Q: The target is a mitochondrial import inner membrane translocase subunit from Rhizopus, possibly a single domain of it.

Target sequence: MSQQFSQNDQRELGQFLEAEQAKARVQQTVHSLTDNCWDKCISKVNNKLDRSEEACLANCVDRFLDTSLFIVKRLEDLRSSAM

Starting minibinder: MERLRRLLIEFVTLLIALREARRRGASEEEVEELERRVEEAMERVAEEGARVAREMGFNPYGPEFYEVFEEAARQ

This is the structural model for those sequences.
Amino acid sequence: MSQQFSQNDQRELGQFLEAEQAKARVQQTVHSLTDNCWDKCISKVNNKLDRSEEACLANCVDRFLDTSLFIVKRLEDLRSSAM
Amino acid sequence: MERLRRLLIEFVTLLIALREARRRGASEEEVEELERRVEEAMERVAEEGARVAREMGFNPYGPEFYEVFEEAARQ
Repeated sequence: MSQQFSQNDQRELGQFLEAEQAKARVQQTVHSLTDNCWDKCISKVNNKLDRSEEACLANCVDRFLDTSLFIVKRLEDLRSSAM
Repeated sequence: MERLRRLLIEFVTLLIALREARRRGASEEEVEELERRVEEAMERVAEEGARVAREMGFNPYGPEFYEVFEEAARQ
């Protein structure tokens, strides 16, 4: 008989809850990113983005990723130096 | 990182489309379809973001990880 409602179930529930928290944080972060990119890139409300708006959004996302990578590498370097 | 970039562009684009649809008073059917696509895009971004965080040596559920993305999103 499987012990599905024992420690294995508690571990799986904990992993599920952590994943749900990560999704909420991603949603919060991307909404913030979208607000920023919208303000920079969207001049009029349409049901389709024009080519310049699409390029602007892609660059905005690229800037977010470049900044994120820079900060992560900086934190990684600080962690190594503390050794 | 190329996959995360593509998924993020898709997610941001869908969020913009959803916001625009709500502002112009689009039908419930159009809004519900966009909401479904936004949820799918969020899940893909979360999964890919967690994978990238592990490759960089960070806990994807830790405060240092999501604080980085929150700071970057404000730039």

How does this design sit on the target?

A: Its 75 residues form three helices. Helix 1 lies against the target from Val30 to Trp38 and from Leu57 to Leu65. Helix 2 meets target Lys23 and Val26, while helix 3 reaches both the region around target Thr29 and the stretch from Phe64 to Val72. All structures and binding effects here are computed rather than measured, and may be mistaken.

Q: Binder Glu70, in helix 3, hydrogen-bonds to target Thr29. Is Glu70→Pro deleterious to binding?

A: Yes, it is predicted to be severely deleterious. The variant cannot be placed reliably on the target. Proline lacks a backbone amide hydrogen and probably disrupts the helix.

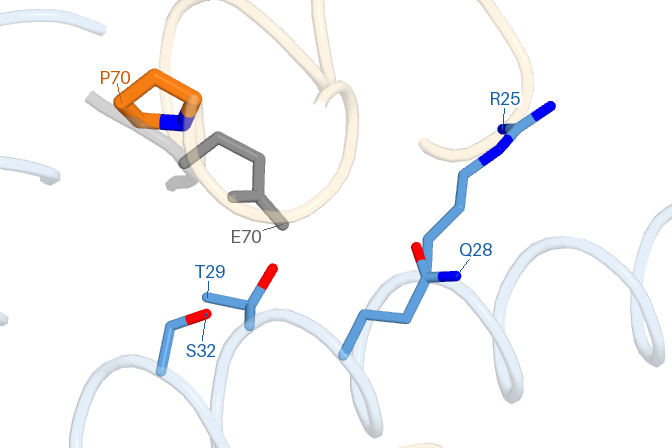
Glu70→Pro near target Arg25 and Thr29, with the old side chain gray, the new one orange and target residues blue. The close-ups each come from a single predicted structure, whose polar contacts are dashed; a bond that most other predictions lack is treated as absent in the text.

Q: Binder Ala72, also in helix 3, rests against target Phe64, Thr67 and Ser68. Does Ala72→Tyr raise binding?

A: It doesn't; it lowers predicted binding sharply. No dependable bound arrangement emerges, perhaps because the ring is too large for the space.

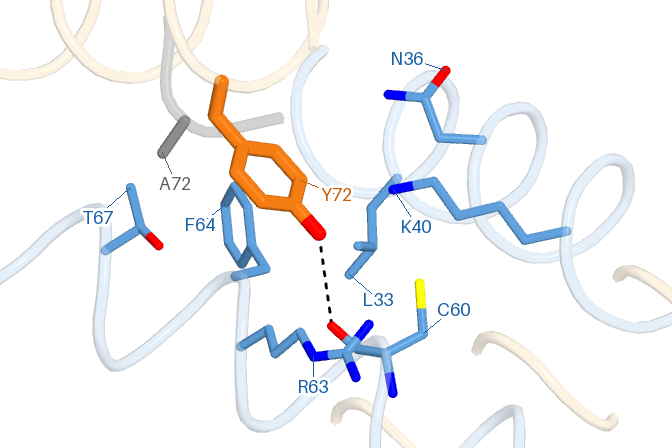
Ala72→Tyr near target Asn36, Phe64 and Thr67.

Q: Binder Tyr66, in helix 3, touches and hydrogen-bonds to target Arg25. How would you describe the impact of Tyr66→Phe?

A: Negligible, by prediction. Phenylalanine contacts target Ala22, Arg25 and Val26 without the hydrogen bond, suggesting that the hydroxyl adds little. Tyrosine stays.

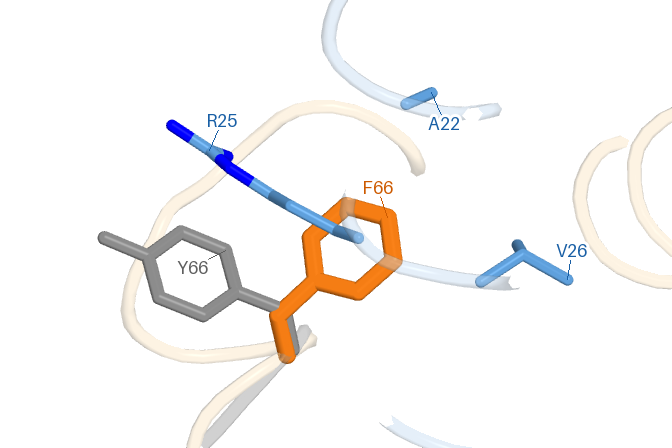
Tyr66→Phe beside target Ala22, Arg25 and Val26.

Q: In helix 1, binder Arg5 forms a salt bridge with target Asp62 and leans on Leu65. What's the verdict on Arg5→Lys?

A: Unfavorable: weaker predicted binding. Lysine keeps both the salt bridge and the leucine contact, so the contacts don't explain the loss.

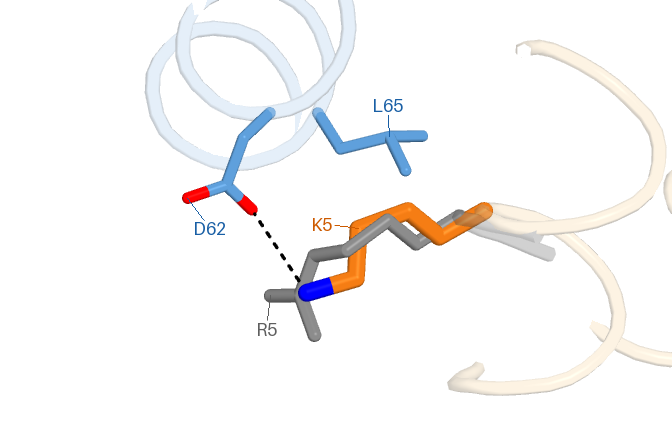
Arg5→Lys with target Asp62 and Leu65.

Q: Back at binder Ala72, against target Phe64, Thr67 and Ser68, is Ala72→Val deleterious?

A: No; it is predicted to be highly advantageous, and this variant becomes the running best. Valine meets the same three residues and probably fills the space more snugly than alanine, without tyrosine's bulk. Nearby, binder Tyr66 gains contact with target Ala22 and Val26, while binder Ala73 leaves target Ser32 and Leu33.

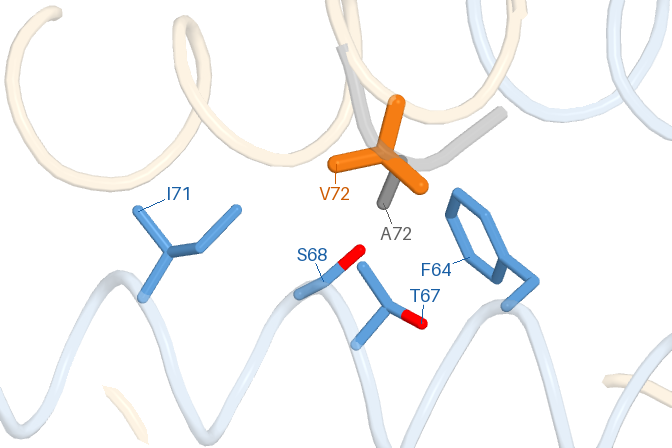
Ala72→Val among target Phe64, Thr67, Ser68 and Ile71.

Q: Binder Arg19, in helix 1, pairs with the charge of target Asp35, hydrogen-bonds to His31 and touches Thr34 and Trp38. Say whether Arg19→Gln raises binding.

A: It doesn't; computed binding falls steeply. Glutamine keeps only target Trp38, and the binder shifts position. A shorter, neutral side chain cannot form the salt bridge, which may anchor this part of the helix.

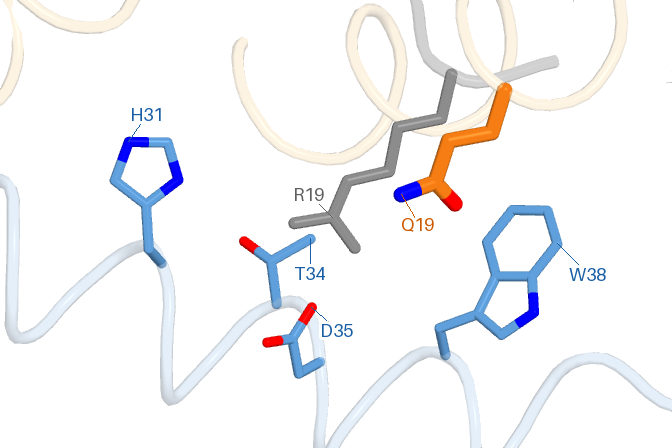
Arg19→Gln with target His31, Thr34, Asp35 and Trp38.

Q: One turn along, binder Arg23 touches target Val45 in the running best. What is the impact of Arg23→Leu?

A: Positive, the predictions say, and the edit joins the running best. Leucine contacts both target Trp38 and Val45, a nonpolar patch that plausibly suits it better than a charged residue. Binder Arg19 loses its hydrogen bond to target His31 but keeps its salt bridge.

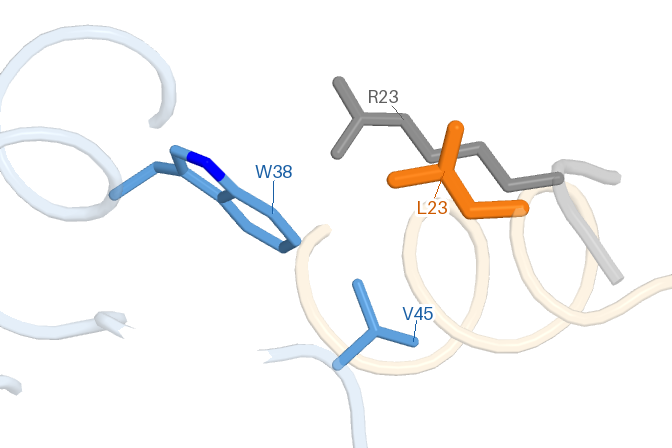
Arg23→Leu beside target Trp38 and Val45.

Q: Binder Leu4, early in helix 1, now lies against target Leu65. What's the binding verdict on Leu4→Lys?

A: Unfavorable: much weaker modelled binding. Lysine finds no lasting partner on the target, the binder shifts, and a salt bridge between binder Glu64 and target Arg79 disappears. The nonpolar contact may help keep the binder seated.

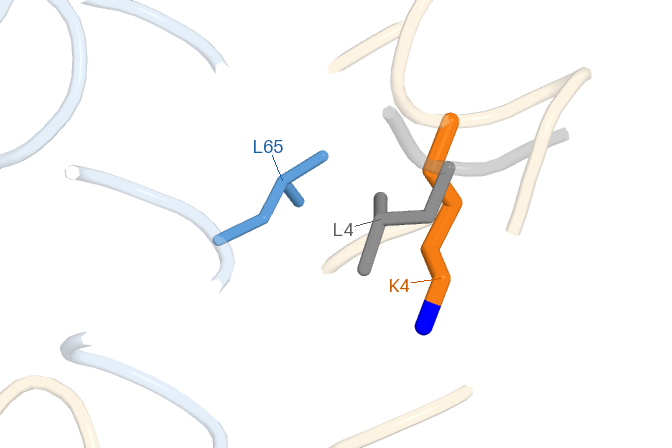
Leu4→Lys next to target Leu65.

Q: Binder Arg19 still pairs with target Asp35 and rests on Trp38. Is Arg19→Trp deleterious?

A: Yes, strongly so in the predictions. Tryptophan touches target Thr34, Asp35 and Trp38 but makes no salt bridge. Taken with the glutamine result, this suggests that neither bulk nor polarity replaces the positive charge.

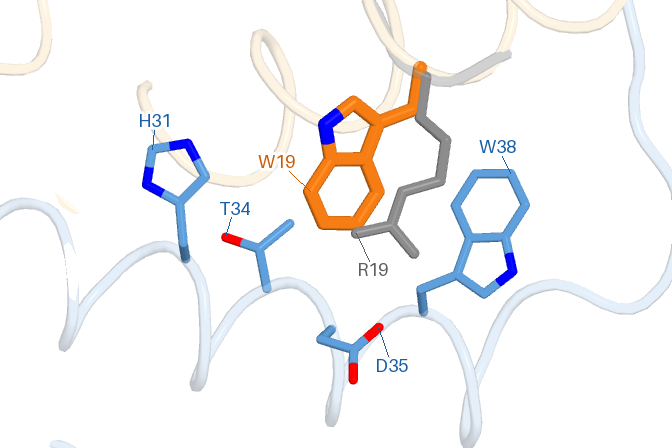
Arg19→Trp with target Thr34, Asp35 and Trp38.

Q: Binder Gly49, in helix 2, has no consistent contact with the target. Does Gly49→Met raise binding?

A: It does, as modelled, and the running best takes it on alongside Ala72→Val + Arg23→Leu. Methionine reaches target Val26, probably burying extra nonpolar surface. Replacing glycine may also steady the helix.

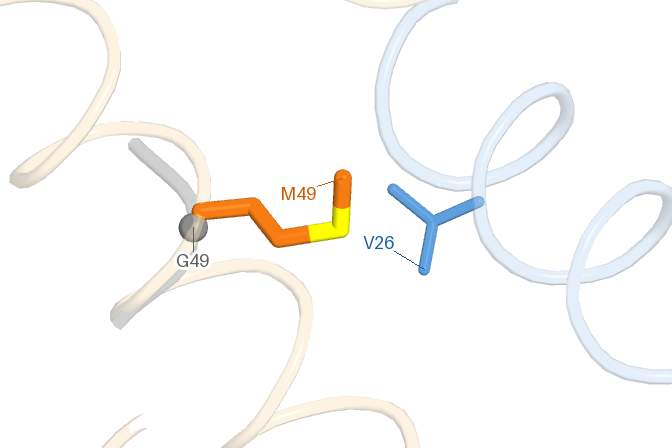
Gly49→Met near target Val26.

Q: Binder Glu70 now forms a salt bridge with target Arg25. How would you describe the impact of Glu70→Ser?

A: Most likely negligible, going by the predictions, so glutamate stays. Serine gives up the salt bridge and only grazes target Thr29. That tolerance suggests proline's problem lies in the backbone rather than in lost side-chain contacts.

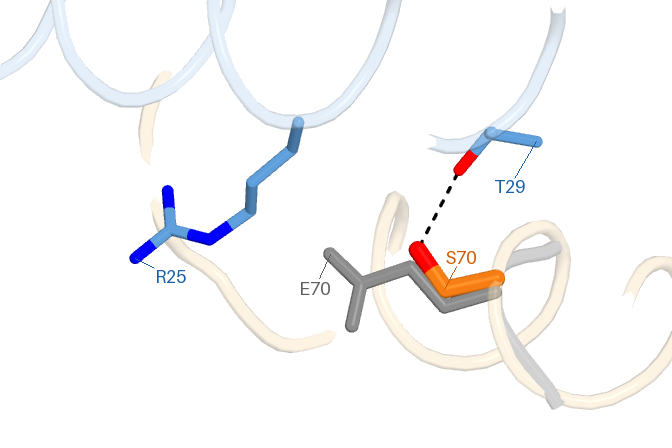
Glu70→Ser with target Arg25 and Thr29.

Q: Binder Leu15, in helix 1, contacts target His31 and Thr34. What's the verdict on Leu15→Ala?

A: Indifferent: no real change in expected binding, and leucine is retained. Alanine keeps only target Thr34. Other contacts rearrange, with binder Met42 gaining target Val26 and Val30, which might compensate.

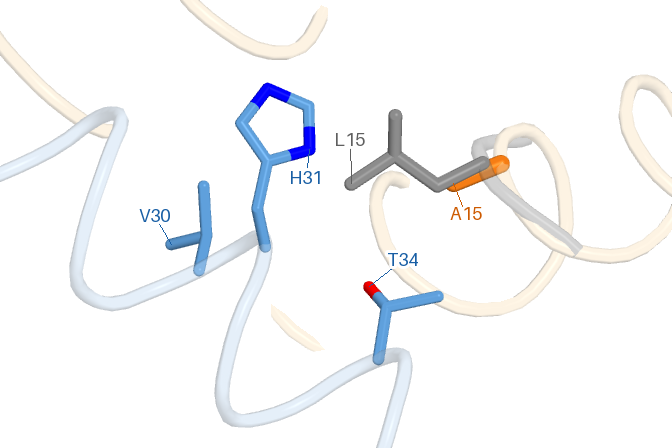
Leu15→Ala near target Val30, His31 and Thr34.

Q: Binder Ala46, in helix 2, touches target Lys23. Is Ala46→Val deleterious?

A: No, it is predicted to be neutral, and it is not carried forward. Valine keeps target Lys23 and adds Val26. The extra contact may offer little because binder Met49 already reaches that residue.

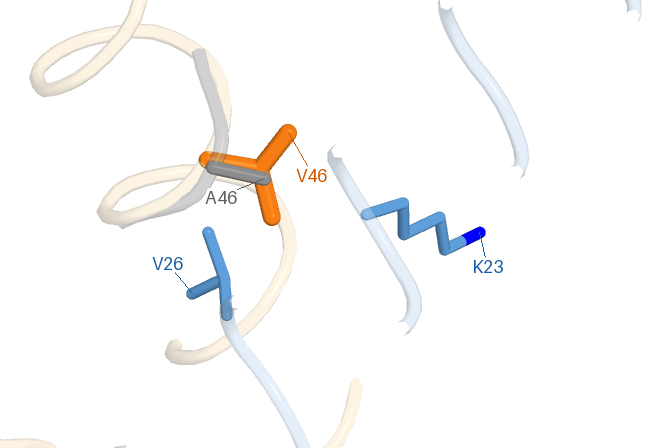
Ala46→Val beside target Lys23 and Val26.

Q: Binder Ile16, in helix 1, nestles among target Thr34, Trp38, Ile42 and Leu57. Say whether Ile16→Leu raises binding.

A: It doesn't; it lowers computed binding. Leucine loses target Ile42 while keeping the others, and binder Leu8 loses target Val30 and Leu33. The two side chains are the same size, so the branching probably determines the fit.

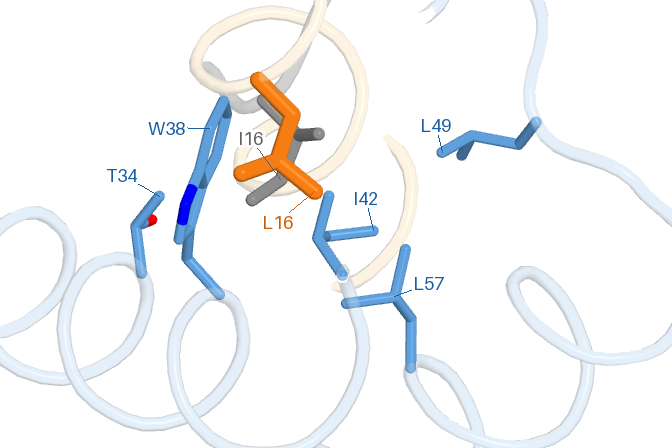
Ile16→Leu among target Thr34, Trp38, Ile42 and Leu57.

Q: Binder Phe69, in helix 3, lies against target Phe64 and Ser68. What is the impact of Phe69→Arg?

A: Strongly negative, by prediction. Arginine reaches the same residues, but it puts a charge where a nonpolar ring met target Phe64, and burying that charge is probably costly. Binder Glu64 also loses its salt bridge to target Arg79.

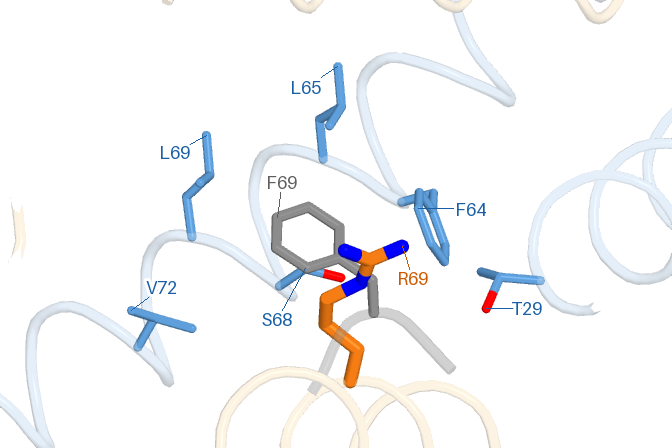
Phe69→Arg near target Phe64, Leu65 and Ser68.

Q: Near the end of helix 3, binder Ala73 touches target Phe64 and makes a backbone hydrogen bond to Asn36. What's the binding verdict on Ala73→His?

A: Unfavorable: weaker predicted binding. Histidine contacts target Ser32, Leu33, Asn36 and Phe64, but the hydrogen bond is gone. The larger side chain may push the backbone out of position.

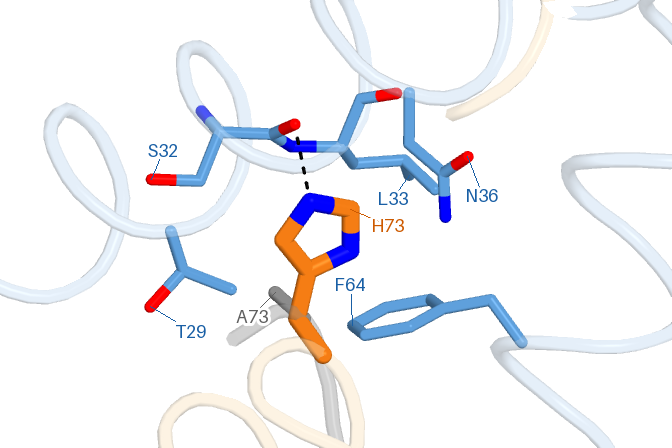
Ala73→His with target Ser32, Leu33, Asn36 and Phe64.

Q: Which variant ranks best overall?

A: The one carrying Arg23→Leu + Gly49→Met + Ala72→Val. It is predicted to bind far better than the start, and its interface is modelled with confidence.

Its sequence: MERLRRLLIEFVTLLIALREARLRGASEEEVEELERRVEEAMERVAEEMARVAREMGFNPYGPEFYEVFEEVARQ

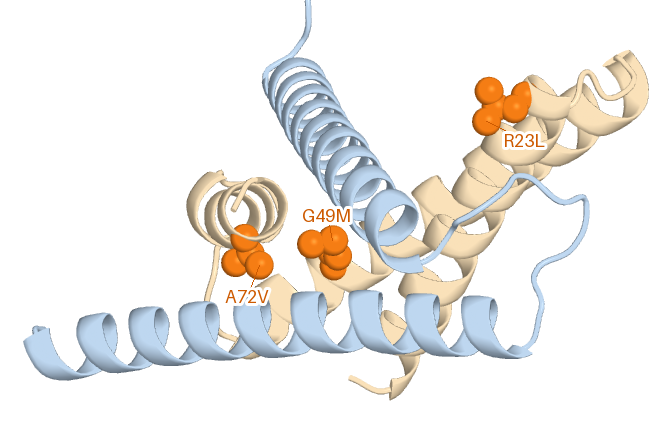
The whole final complex, with the target pale blue, the binder pale orange and the side chains that differ from the start as orange spheres.

Q: What does this target want from a binder?

A: The predictions favor a closely fitted nonpolar surface supported by specific salt bridges. On binder helix 1, that means Leu4 against target Leu65, Ile16 among target Trp38, Ile42 and Leu57, and Leu23 on target Trp38 and Val45. Arginines at binder positions 5 and 19 pair with target Asp62 and Asp35, respectively. Binder Leu8, Ile9 and Val12 also line the interface, though no variant tests them.

On helix 2, the predictions favor methionine over glycine at 49, reaching target Val26. On helix 3, they favor phenylalanine at 69, a compact valine at 72 and a small alanine at 73, all around target Phe64. Binder positions 15, 46, 66 and 70 allow some latitude.

They disfavor proline within helix 3, bulky rings at binder positions 72 and 73, a positive charge at 4 or 69, and loss of the charge at 19. Even the conservative edits Arg5→Lys and Ile16→Leu weaken predicted binding, so side-chain shape appears to matter along with chemical class.